A leucine on one of the target's helices lay at the centre of the binding site, flanked by prolines and, along one edge, by glutamates. The target was a bacterial response regulatory domain-containing protein, and the starting design was an 81-residue minibinder.

Target sequence: MSSISSRDDVFLGGVRVLVVDDSGPVRGLMTEILEQYGAAVTTVSSASEALEILAHERPDVLVSDLEMPDKDGYWLIGQIRGLPPWRGGATPAAALTGLTGPEERARILRAGFQYHIEKPVAPRKLAGIVAILAKAQSP

Starting binder sequence: ETERARFRRAMDRLTELLARVFRFIRLNPEPSPAREEALELVDRYSEWYSSVPLEPGPIGAAEVERRADELERRFRAVRAM

In silico complex, binder last:
Amino acid sequence: MSSISSRDDVFLGGVRVLVVDDSGPVRGLMTEILEQYGAAVTTVSSASEALEILAHERPDVLVSDLEMPDKDGYWLIGQIRGLPPWRGGATPAAALTGLTGPEERARILRAGFQYHIEKPVAPRKLAGIVAILAKAQSP
Amino acid sequence: ETERARFRRAMDRLTELLARVFRFIRLNPEPSPAREEALELVDRYSEWYSSVPLEPGPIGAAEVERRADELERRFRAVRAM
């Protein structure tokens, strides 16, 4: 039986991802998924922390929950897109959201996100969207 | 406790269990029967997990709890290999 597997793919080697979600379980799961694909992951529990980390770490990709207490994901992306590109204002970003209709999807794009990821997260879809976003930074 | 609160707690538990299985795979890179079983658990339970709506409905708290119990039992067996 040849089923002993080394089937781990490294799609995200060298990609730095900032994950913003107020749920500890979700932050933990997303970290382990993305690290399995080779990403370097930083997680924060609030939009305010995300702004601070983005300025210092300059992640390649942002993944942010929309529903967070106090300052939500719409507030966060609005603050980020107000920054100049060299301060992270153009950081590729995906929104984490529950089921959405066409109206909320349009709002997500208008706010400055490029993609959305439905919760609960599917590991391959999460890794795939992050990979697409990381490539979008290419000249 | 409301059905909604019970459902959220059950989903958090399942989320944490999945994170543990992913971590086990990452920390155990050498091929083994335990690793292969963990990969199968991730495939099966992540697929189901991603299909669950965030609100209780046809899938309620009890179903999520049963899935979490099953995953926890099977993962315990993986760790005992």

All structures and effects reported here were computed predictions, plausible but untested by experiment.

The binder's first helix ran across target P25 and the central L29, and its R23 and R26 formed salt bridges at the acidic edge. Its second helix and the following loop covered the target stretch from K119 to P123. Each step changed the best binder so far, called the parent sequence, and was compared with it.

## Step 1: E36D

Against the target, E36D made for a worse predicted binder. E36, in the binder's second helix, had no stable contact with the target, and the variant with the shorter aspartate could not be placed reliably. The contacts did not explain the loss, and the change was dropped.

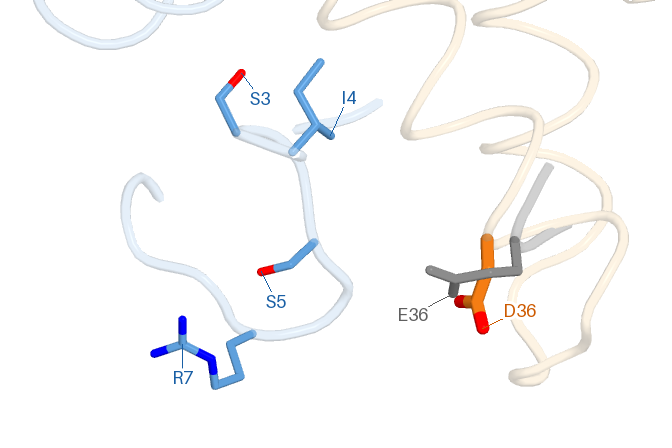
E36D is shown with target S3, I4, S5 and R7, with the old side chain gray, the new one orange and target residues blue. Each close-up shows one of several predicted models, with close polar atoms joined by dashes; the text follows the consensus of the predictions, so the two can differ.

## Step 2: E36A+S50T

The E36A+S50T variant was predicted to bind more loosely than the parent sequence and was discarded. Binder S50, in the second helix, had rested against target A122, whereas the variant's binding mode was uncertain. Threonine's extra methyl may have crowded that spot, but the loss of binder E36 could equally have been responsible.

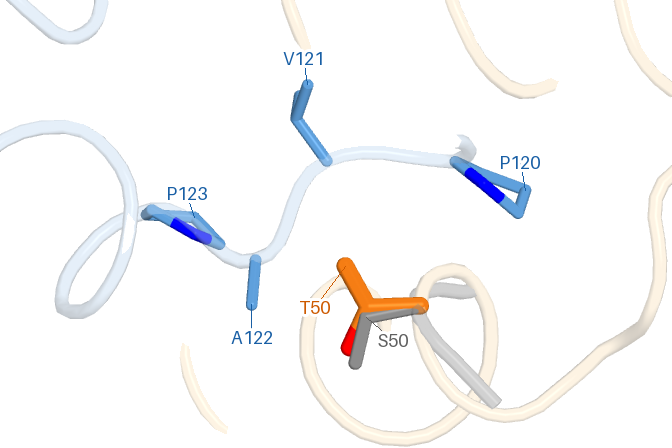
S50T is shown with target P120, V121, A122 and P123, with the variant overlaid on the parent's pose.

## Step 3: E16K+Y49V

Engineered into the parent sequence, E16K+Y49V greatly loosened modelled binding and was rejected. Binder E16 had touched target P25, while Y49 in the second helix had spanned target L29 and P120. No dependable complex emerged. Valine probably lacked the reach of the aromatic ring, although its effect was not separated from the charge reversal at position 16.

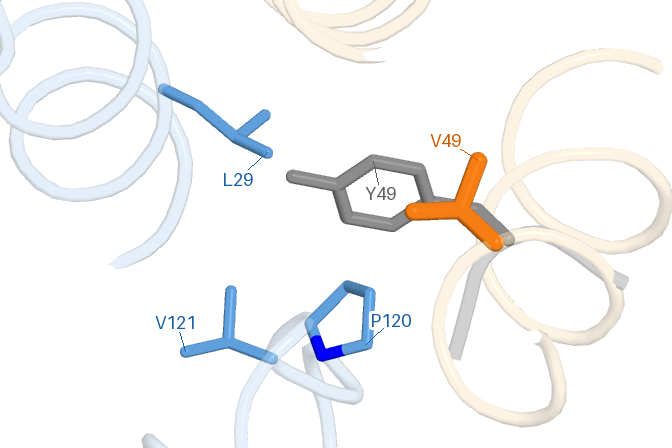
Y49V is shown with target L29, P120 and V121, with the variant overlaid on the parent's pose.

## Step 4: T15V+Y49I

Once T15V+Y49I was introduced, the design became a weaker predicted binder, and the parent sequence stood. Binder T15, in the first helix, had met target P25 and L29, sharing the latter with Y49. The new contacts could not be resolved. Both replacements were nonpolar and β-branched, which suggested that hydrophobicity alone did not satisfy this patch.

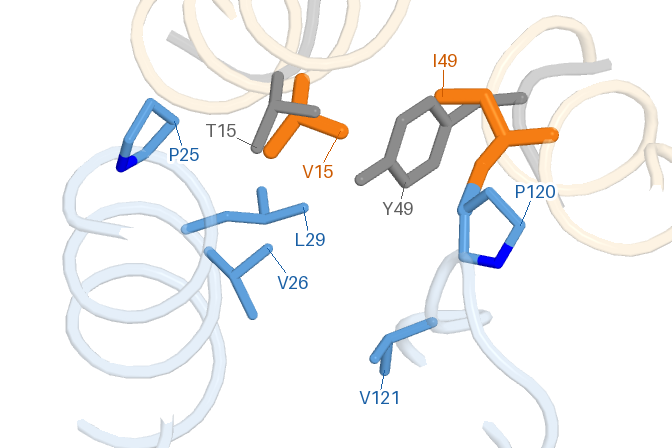
T15V+Y49I is shown with target P25, V26, L29, P120 and V121.

## Step 5: T15V+E55L

T15V+E55L made for a poorer binder in the model and was set aside. Binder E55 was a loop residue with no lasting target contact, so of the pair only T15 had sat in the interface. The variant's placement was uncertain. Swapping threonine's hydroxyl for a methyl may have suited target P25 and L29 poorly, but E55L could also have contributed.

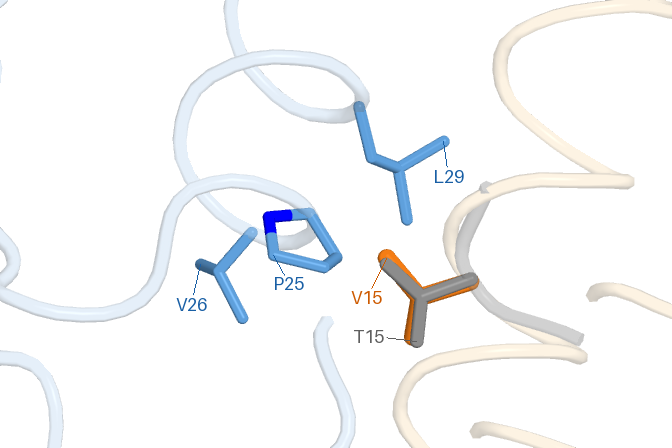
T15V is shown with target P25, V26 and L29.

## Step 6: D12G+L18F

Binding by D12G+L18F was computed to be looser than that of the parent sequence, which was retained. In the binder's first helix, D12 had leaned on target P25 and L18 had only grazed target L29. The variant had no well-defined position on the target. Glycine may have destabilized the helix, or phenylalanine may have disturbed its packing.

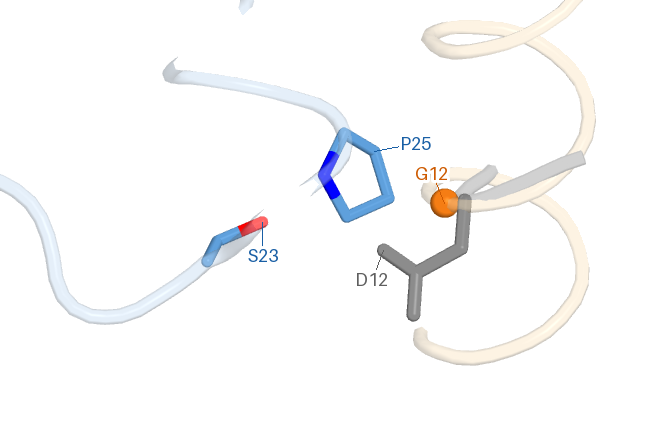
D12G is shown with target S23 and P25.

## Step 7: E16D+L54A

Built into the parent sequence, E16D+L54A weakened predicted binding and was not kept. Binder L54 had reached from its loop to target K119 and P120, and binder E16 to target P25. Both side chains became shorter and plausibly gave up contact surface, but the modelled complex was too uncertain to confirm this.

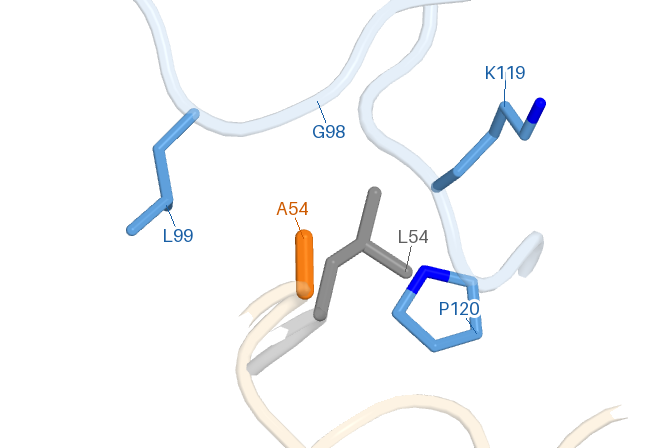
L54A is shown with target G98, L99, K119 and P120.

## Step 8: D43Q+L54T

With D43Q+L54T in place, the binder became weaker in the prediction, and both changes were dropped. Binder D43, in the second helix, had not engaged the target consistently, and the variant could not be positioned with confidence. A small, polar threonine may have been a poor substitute for leucine against target K119 and P120, though it was not tested alone.

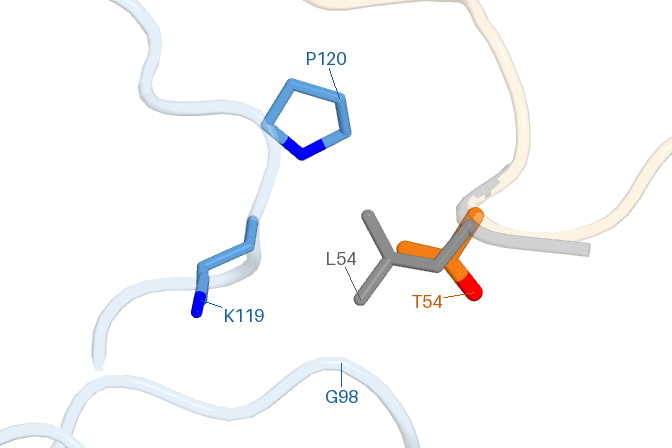
L54T is shown with target G98, K119 and P120.

## Step 9: R35H

R35H made for a worse modelled binder and was rejected. Binder R35, in the second helix, had merely brushed target Q36, and the histidine variant gave no trustworthy arrangement. So marginal a contact did not account for the result.

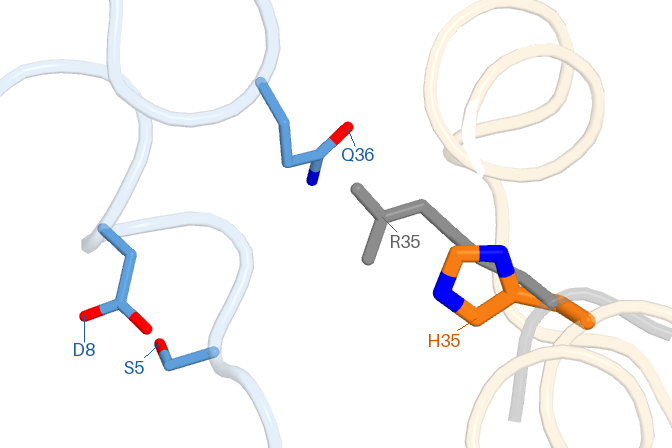
R35H is shown with target S5, D8 and Q36.

## Step 10: T15A

The T15A variant was predicted to bind far more tightly than the parent sequence and replaced it. Alanine kept threonine's contacts with target P25 and L29, and binder L54 gained a contact with target G98.

Alanine is smaller than threonine and favors helices more, so it may have let the first helix sit more snugly on this nonpolar surface. That reading also fitted the poorer results of both variants containing T15V, which retained the β-branch.

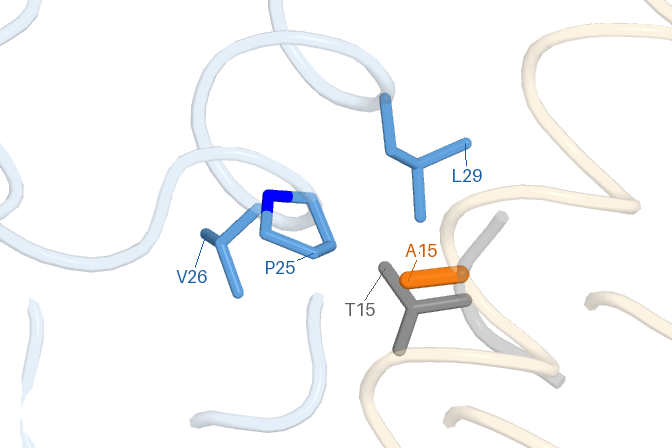
T15A is shown with target P25, V26 and L29.

## Step 11: L54K

Engineered into the new parent sequence, L54K sharply loosened predicted binding and was discarded. The binder's leucine had lain against target G98 and K119, whereas lysine formed a salt bridge with target E67. The ion pair apparently failed to repay the lost nonpolar packing, and a positive charge near target K119 may have added to the cost.

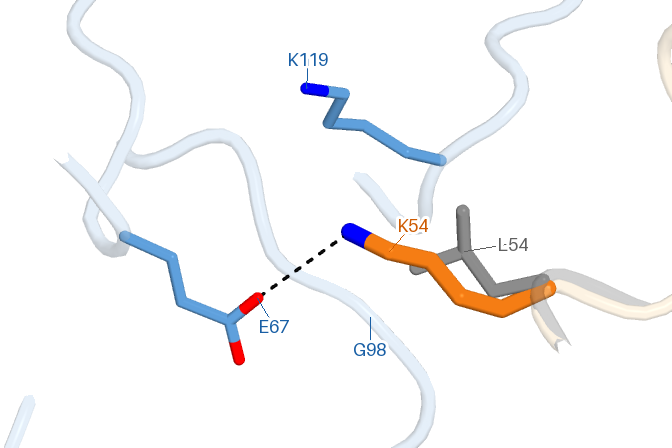
L54K is shown with target E67, G98 and K119.

## Step 12: A19P

Once A19P was introduced, expected binding became far weaker, and the parent sequence stood. Binder A19 had nestled against target L29 and E32, and no reliable contacts could be assigned to its replacement. Proline lacks a backbone amide hydrogen and probably distorted the first helix where it crossed the centre of the site.

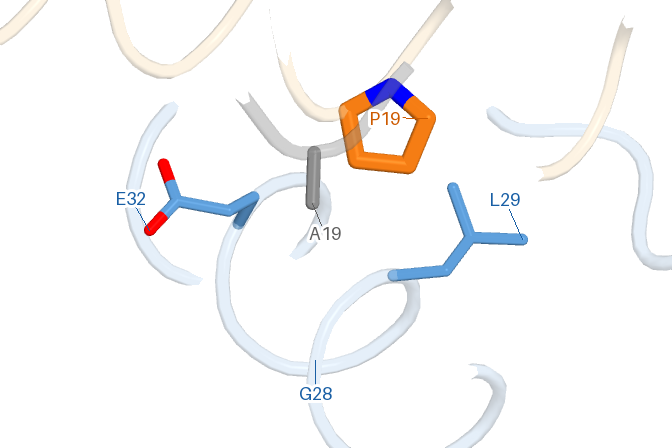
A19P is shown with target G28, L29 and E32.

## Step 13: A15F+L54Y

A15F+L54Y made for a much worse predicted binder and was not retained. Binder A15 had fitted against target P25 and L29, and binder L54 against target G98 and K119, but the variant's placement was unresolved. Phenylalanine probably overfilled a space suited to alanine, although the tyrosine may have shared the blame.

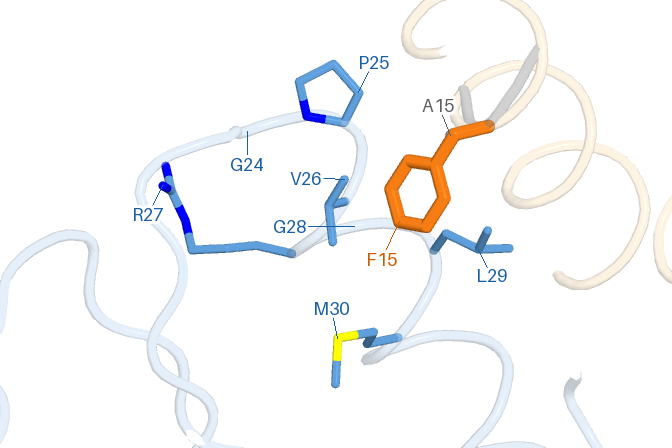
A15F is shown with target residues G24 to M30, with the variant overlaid on the parent's pose.

## Step 14: R23A+Y49A

The R23A+Y49A variant was computed to bind much more loosely than the parent sequence and was dropped. Binder R23 had contacted target E32, and binder Y49 had bridged target L29 and P120. No convincing complex remained. Losing the positive charge beside the acidic edge, the ring over the nonpolar patch, or both could have explained the decline.

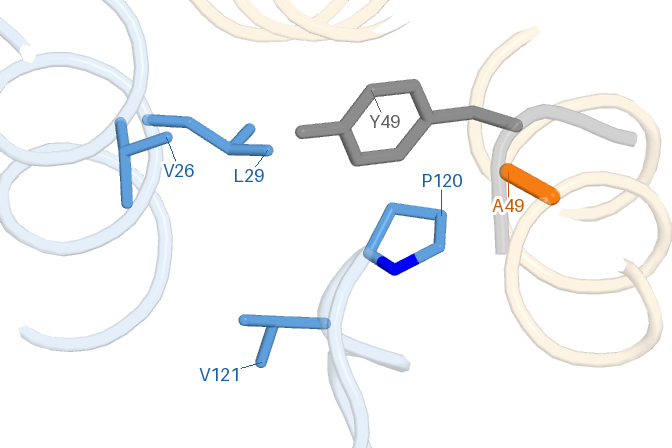
Y49A is shown with target V26, L29, P120 and V121.

## Step 15: P29Y

Placed in the parent sequence, P29Y roughly preserved modelled binding and was not carried forward. Neither proline nor tyrosine at this binder loop position made a persistent target contact. Binder L54 lost its contact with target G98 at no evident cost, which suggested that this contact mattered little.

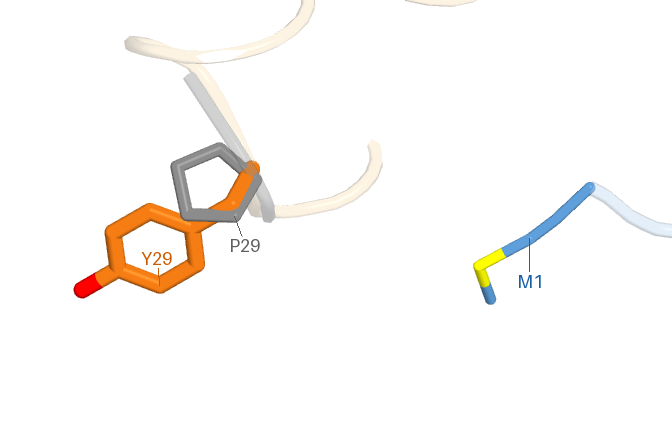
P29Y is shown with target M1.

## Step 16: F7H+L39E

Once F7H+L39E was introduced, the design became a tighter predicted binder, and both changes were kept. Binder positions 7 and 39, in the first and second helices, had no sustained target contact before or after, and binder L54 again lost target G98. The contacts therefore did not explain the gain. Both changes replaced hydrophobic side chains with polar ones and may have acted indirectly, but neither was tested alone.

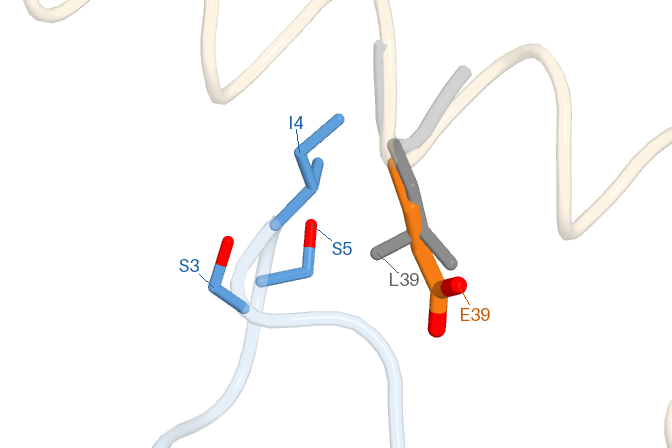
L39E is shown with target S3, I4 and S5.

## The final design and the target's preferences

The best design overall carried F7H+T15A+L39E. It was predicted to bind far better than the starting design, and its interface was modelled with confidence.

Final binder sequence: ETERARHRRAMDRLAELLARVFRFIRLNPEPSPAREEAEELVDRYSEWYSSVPLEPGPIGAAEVERRADELERRFRAVRAM

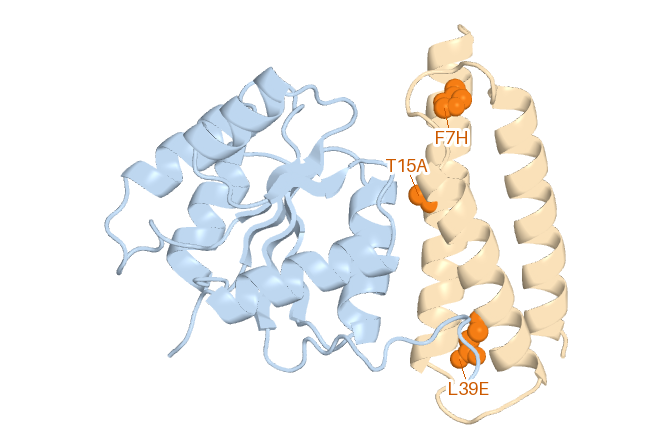
The whole final complex is shown with the target pale blue, the binder pale orange and the side chains of F7H+T15A+L39E as orange spheres.

The predictions favored a binder helix with small, helix-forming side chains facing target P25 and L29: alanine at position 15, the only change to improve the design on its own, and alanine at 19. Larger hydrophobic binder residues surrounded them, with Y49 spanning target L29 and P120, and L54 lying against target K119 and P120. Binder F22 contacted target L29, E32, I33 and P123, binder M11 met target P120, and binder R23 and R26 supplied positive charge to the acidic edge at target E32 and E35. The case for these last four rested mainly on modelled contacts, since none was changed alone. Away from the interface, polar residues at binder positions 7 and 39 were favored as a pair.

The predictions argued most clearly against proline at binder position 19 and lysine at 54. On the evidence of paired changes, they also disfavored bulky or β-branched residues at 15, loss of the aromatic ring at 49 and the other replacements tried for L54. E36D and R35H lowered predicted binding as well, so a residue with little target contact was not necessarily free to change.